# Mutating a nanobody against a Porphyromonas A/B barrel protein

A glutamate in a target loop marked this site, hydrogen-bonding to the backbone of both CDR1 and CDR2 of the starting nanobody. The target was a stress-response A/B barrel domain-containing protein from Porphyromonas. All structures and binding changes described here were computed, and none was confirmed by measurement.

Target sequence: MIKHIVMFKLAGFDSAEAKTKHLHRIKDALEALVQVIEPLRSMSVCLNMNPSEEYDFMLEADLNSLADVKAYAEHPAHTTVVRELIAPYKAGRACIDFEI

Starting nanobody: EVQLVESGGGVVQPGRSLRLSCAASGFTFSLYRMHWVRQAPGKGLEWIGNIGGHGRTDYNPSLKSLVTISRDDSTNTLYLQMNSLRAEDTAIYYCARLDIGASFLYIGLYFASWGKGTLVTVSS

Numbering runs sequentially along each chain and follows no antibody scheme. The glutamate, target Glu38, lay just beyond a helix ending in Gln35 and Val36, and binder Leu31, Tyr32 and Arg33 of CDR1 ran along this stretch. Binder CDR3 covered a neighboring, largely nonpolar helical surface that included target Ala29, Ala32, Leu33, Ala77, Val81 and Leu85. Each design was made from the best design so far and compared with it.

1. The predicted binding outcome for A102L, with the starting nanobody as the point of comparison, was a wash. In CDR3, Ala102 had touched only target Leu85, whereas leucine also reached Thr80, Val81 and Glu84. Binder Ile107 picked up target Asp28, but binder Ile100 left target Ala77, and binder Phe104 lost its backbone hydrogen bond to target Arg25. Gains and losses may have cancelled, and alanine was kept.

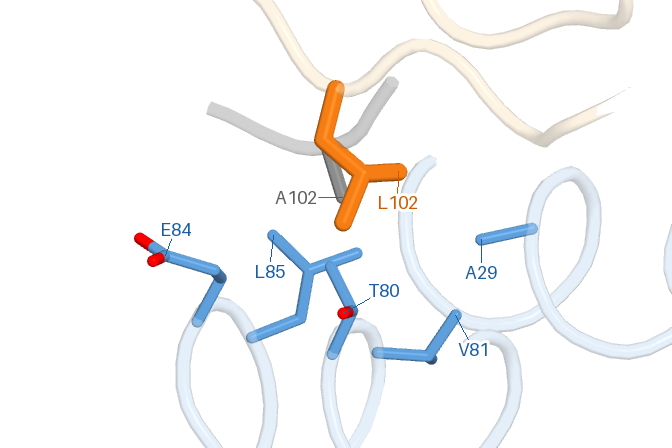
A102L beside target Thr80, Val81, Glu84 and Leu85, with the old side chain gray, the new one orange and target residues blue. Here and below, any dashes link polar atoms that lie close in one sampled model; the discussion ignores those that don't recur across predictions.

2. H54R left the modelled complex about as stable as before. In CDR2, His54 had rested against target Glu38 and made a backbone hydrogen bond to it. Arginine kept that bond and formed salt bridges with target Glu38 and Asp68. Charge pairs often repay little more than the cost of shedding water and ordering a long side chain, which may have applied here. Histidine stayed.

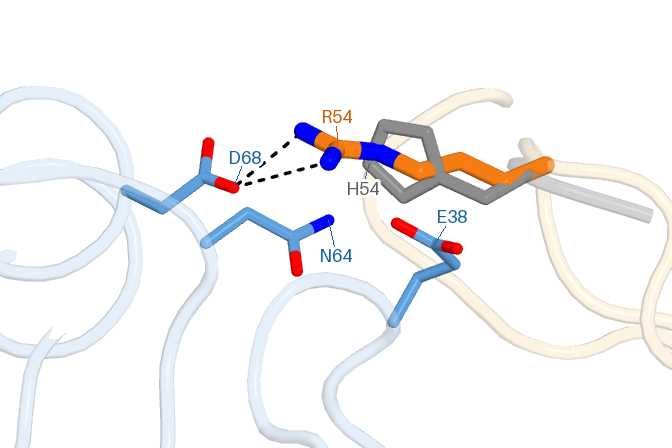
H54R with target Glu38, Asn64 and Asp68.

3. L109I, compared with the starting nanobody, was predicted to reduce affinity. Leu109 in CDR3 had lain against target Ala32 and Gln35, but isoleucine reached only Ala32. The two side chains are equal in size and both hydrophobic, so moving the branch nearer the backbone probably spoiled the fit. The mutation was dropped.

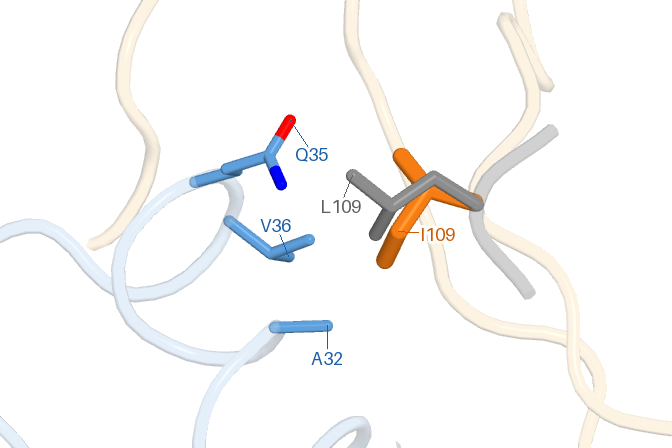
L109I with target Ala32, Gln35 and Val36.

4. For H35S+S103W, the predicted outcome was essentially no change in binding. Binder His35 in CDR1 had hydrogen-bonded to the backbone of target Gln35, and Ser103 in CDR3 had made a backbone hydrogen bond to target Arg25. Neither replacement held a lasting contact. Binder Ile100 lost target Ala29 and Val81, and binder Ala102 traded target Leu85 for Glu84. New contacts from binder Arg56 to target Glu38 and Arg41 perhaps compensated. Neither mutation was kept.

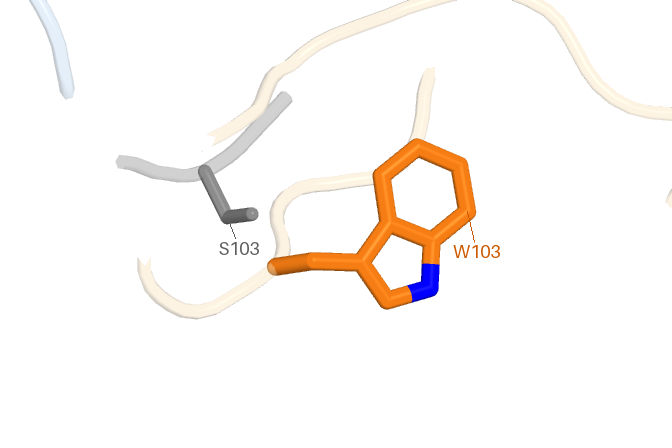
S103W, with the old binder laid onto the new pose and no target residue near enough to draw.

5. S30A+H35G greatly destabilized the predicted complex and was discarded. In CDR1, Ser30 had only grazed target Glu38, while His35 had bonded to the backbone of target Gln35. The variant could not be placed reliably on the target. Design 4 had tolerated losing that bond, so glycine's flexibility or the change at binder position 30 seemed a likelier cause, though the two could not be separated.

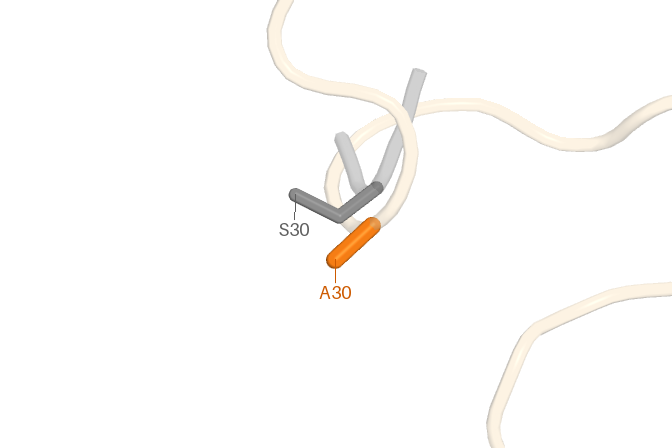
S30A, with no target residue near enough to draw.

6. R33I+I107F was predicted to enhance affinity over the starting nanobody, and it became the best design so far. In CDR1, Ile33 preserved arginine's contacts with target Gln35 and Glu38 and its backbone-to-backbone hydrogen bond with target Val36, while adding packing against that valine. In CDR3, Ile107 had touched target Ala29 and Leu85, and phenylalanine instead met Asp28 and Ala29. Binder Ser103 lost its bond to target Arg25. A compact hydrophobic side chain plausibly suited the valine, but neither mutation could be credited alone.

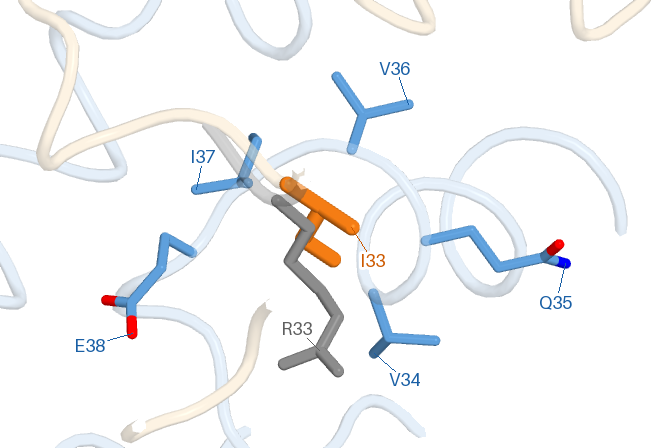
R33I with the target stretch from Val34 to Glu38.

7. The computed binding outcome for L31G+I33R, against the best design so far, was a loss. Both CDR1 positions retained their backbone hydrogen bonds. However, glycine gave up leucine's packing against target Pro39 and His75, the restored arginine no longer packed against target Val36 or Glu38, and binder Leu98 lost target Gln35. This suggested that the backbone bonds needed side-chain packing around them. Leu31 and Ile33 stayed.

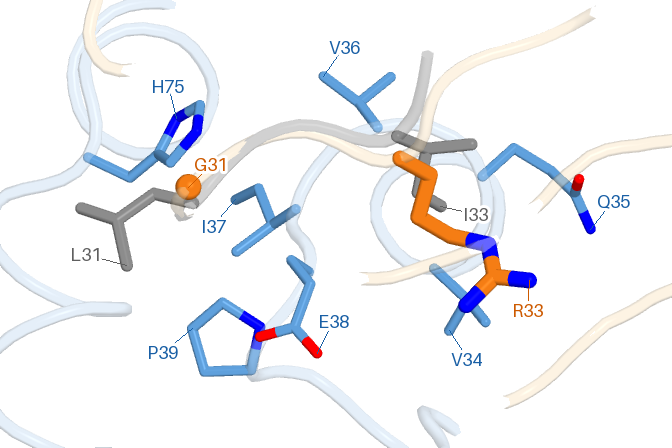
L31G+I33R with target Val34 through Pro39 and His75.

8. H54N strongly destabilized the modelled complex and was set aside. In the best design so far, binder His54 hydrogen-bonded to target Asn64 in addition to its backbone bond with target Glu38. Asparagine can also form hydrogen bonds, yet this design had no trustworthy binding arrangement. Since arginine had been tolerated in the starting nanobody, the shorter side chain may have lacked the necessary reach or bulk.

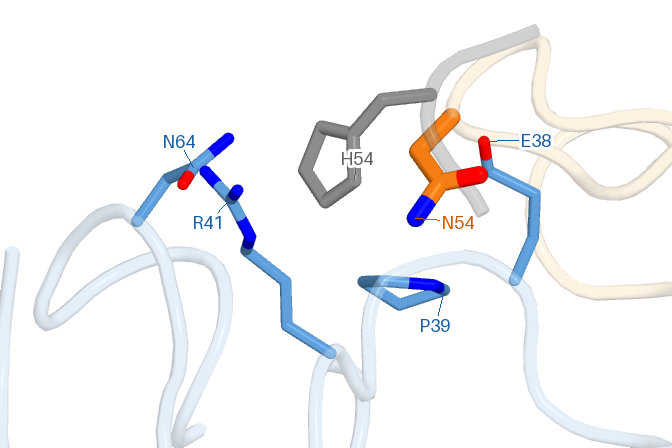
H54N laid onto the earlier design's pose, with target Glu38, Pro39, Arg41 and Asn64.

9. L109E, compared with the best design so far, was predicted to reduce affinity sharply. Leucine's packing against target Ala32 and Gln35 gave way to a salt bridge with target Lys21, and the nanobody shifted. Binder Leu31, Leu98 and Ile100 lost target Pro39, Gln35 and Ala29, respectively. The charge was probably unwelcome where leucine had sat, and the salt bridge was apparently poor compensation. Leucine was retained.

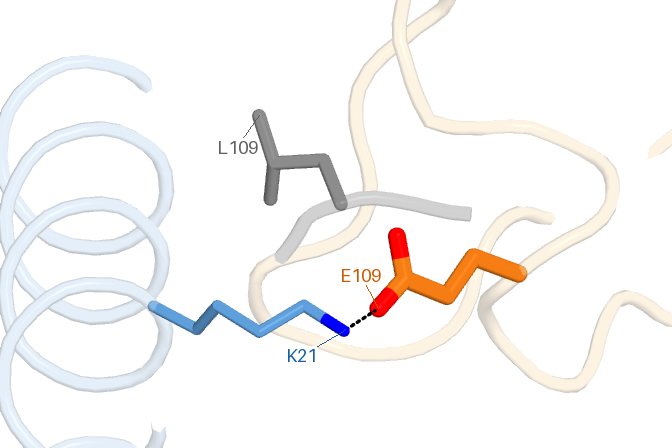
L109E with target Lys21, the old binder laid onto the new pose.

10. The predicted binding outcome for H54T was a large loss, so histidine stayed. No dependable placement emerged to show what became of this CDR2 position's bonds to target Glu38 and Asn64. Threonine is short and polar like asparagine, which strengthened the inference that polarity alone was insufficient here.

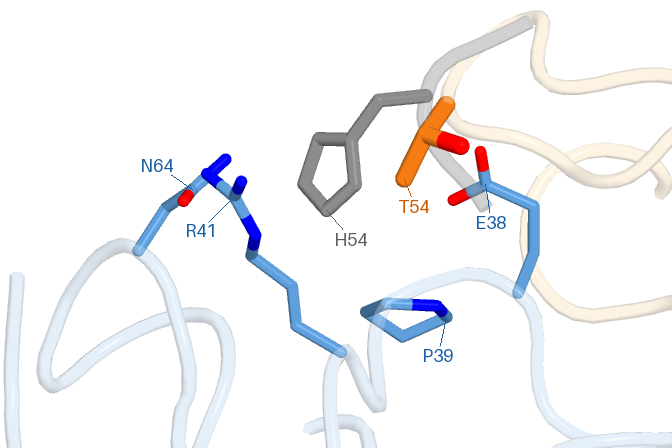
H54T laid onto the earlier design's pose, with target Glu38, Pro39, Arg41 and Asn64.

11. L31I+F104M markedly destabilized the computed complex and was not kept. In CDR1, Ile31 still bonded to the backbone of target Glu38 and touched His75, but it lost the packing against target Pro39 and the backbone hydrogen bond to His75. In CDR3, Phe104 had only brushed target Arg25, and methionine made no persistent contact. The contacts hinted that isoleucine's branching disturbed CDR1, although F104M could also have contributed.

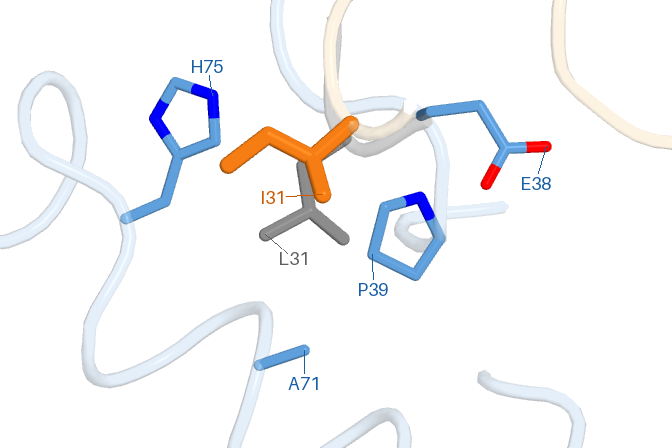
L31I with target Glu38, Pro39, Ala71 and His75.

12. Y32T was predicted to reduce affinity greatly relative to the best design so far. The ring of binder Tyr32 in CDR1 had rested against target Val36 and His75, bridging separate stretches of the target chain. The threonine variant could not be positioned with confidence, plausibly because so small a side chain could not span that gap. Tyrosine remained.

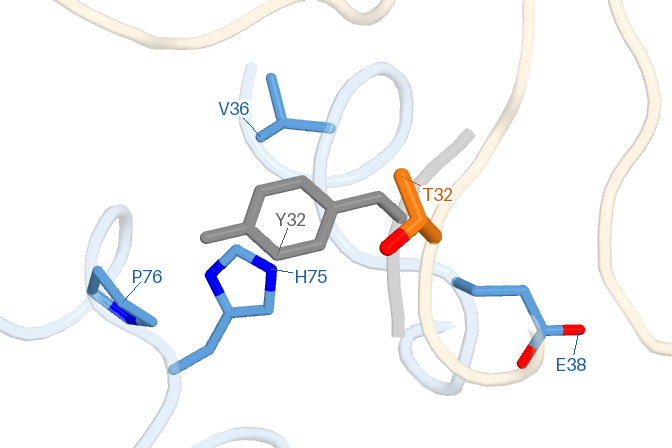
Y32T with target Val36, Glu38, His75 and Pro76.

13. For I100L, the expected outcome was a loss of binding strength. Ile100 in CDR3 had nestled among target Ala29, Leu33, Ala77 and Val81, whereas leucine merely skimmed Leu33, Ala77 and Val81. This reversed the swap of design 3, suggesting that each nonpolar patch favored its own side-chain shape. Isoleucine was kept.

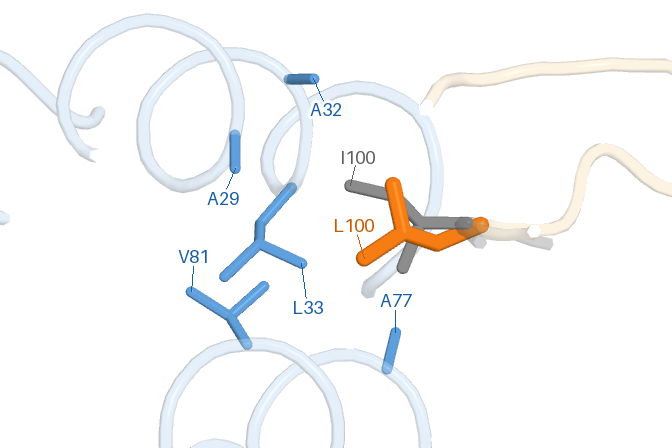
I100L with target Ala29, Ala32, Leu33, Ala77 and Val81.

14. S30N+S103D destabilized the predicted complex and was dropped. In CDR1, Asn30 grazed target Glu38 just as serine had. In CDR3, Ser103 had lightly touched target Glu84 and Leu85, and aspartate held no stable contact. Repulsion from that glutamate was possible, but such marginal contacts did not really explain the result.

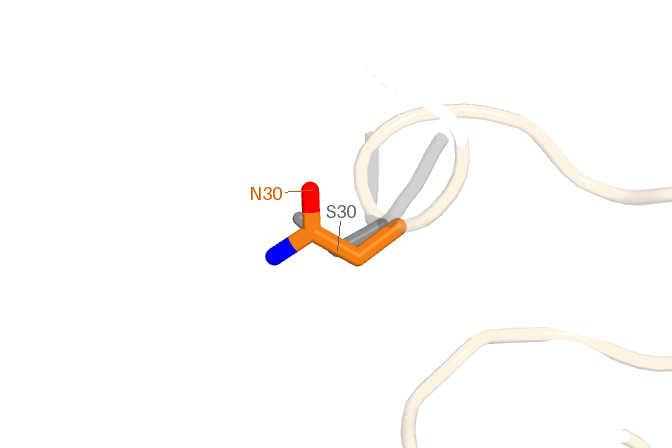
S30N, with no target residue near enough to draw.

15. L105G was predicted to enhance affinity and was carried forward in the new best design so far. Leu105 in CDR3 had made a backbone hydrogen bond to target Arg25, while glycine had no consistent contact, so the contacts did not account for the gain. Glycine permits backbone angles that other residues disfavor and may have let the loop settle more comfortably.

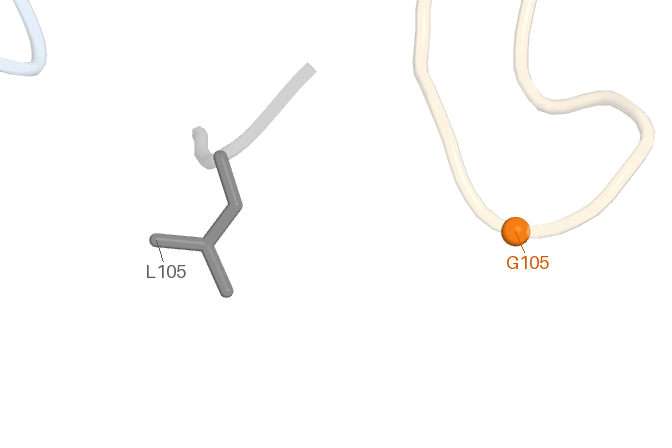
L105G, with the old binder laid onto the new pose and no target residue near enough to draw.

16. The predicted binding outcome for L98Q, against the best design so far, was a heavy loss. Leu98, near the start of CDR3, had leaned on target Gln35, and the glutamine variant yielded no reliable arrangement. A polar amide there might have been buried without hydrogen-bond partners or might have unsettled the loop's base. Leucine stayed.

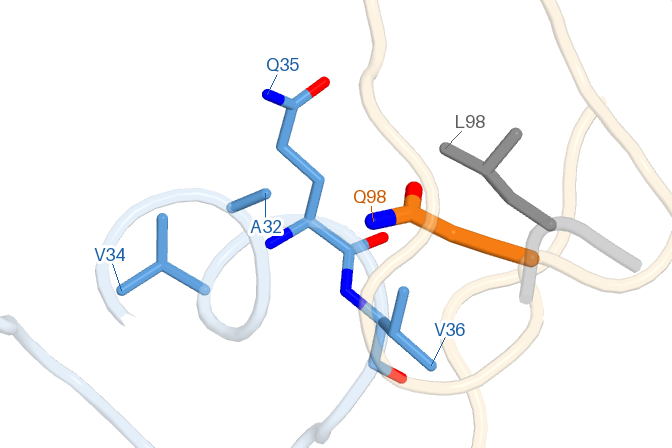
L98Q laid onto the earlier design's pose, with target Ala32, Val34, Gln35 and Val36.

The best design overall was design 15, carrying R33I+L105G+I107F. It was predicted to bind far better than the starting nanobody, with moderate confidence in the modelled interface. In that complex, binder Phe107 lay against target Ala29, Thr80, Val81, Glu84 and Leu85, a broader footprint than it had when introduced.

Final sequence: EVQLVESGGGVVQPGRSLRLSCAASGFTFSLYIMHWVRQAPGKGLEWIGNIGGHGRTDYNPSLKSLVTISRDDSTNTLYLQMNSLRAEDTAIYYCARLDIGASFGYFGLYFASWGKGTLVTVSS

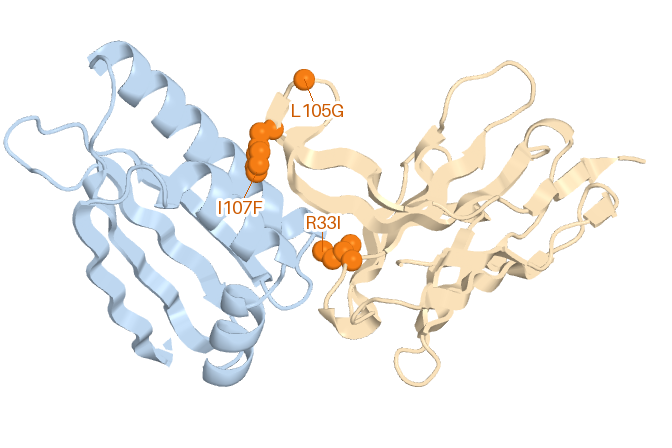
The whole final complex, with the target pale blue, the binder pale orange and the side chains that differ from the start as orange spheres.

Taken together, the predictions favored a binder that hydrogen-bonded to the backbone of target Val36 and Glu38 and surrounded those bonds with close packing. In CDR1, that meant leucine at 31, aromatic tyrosine at 32 and probably a compact hydrophobic residue at 33. In CDR2, position 54 suited a larger polar side chain, either histidine or, in the starting nanobody, arginine. In CDR3, the predictions favored nonpolar side chains of particular shapes against the target's helices: Leu98, Ile100 and Leu109. They also favored glycine at binder position 105 and phenylalanine at 107, although the latter was introduced only alongside Ile33.

The predictions argued against short polar residues at binder positions 32 and 54, glutamine at 98, negative charge at 109, and treating leucine and isoleucine as interchangeable. Glycine at binder position 31 or 35 also fared poorly, though each came with another mutation. Extra salt bridges or additional packing did not by themselves ensure better predicted binding, so each new contact had to be weighed against what it displaced.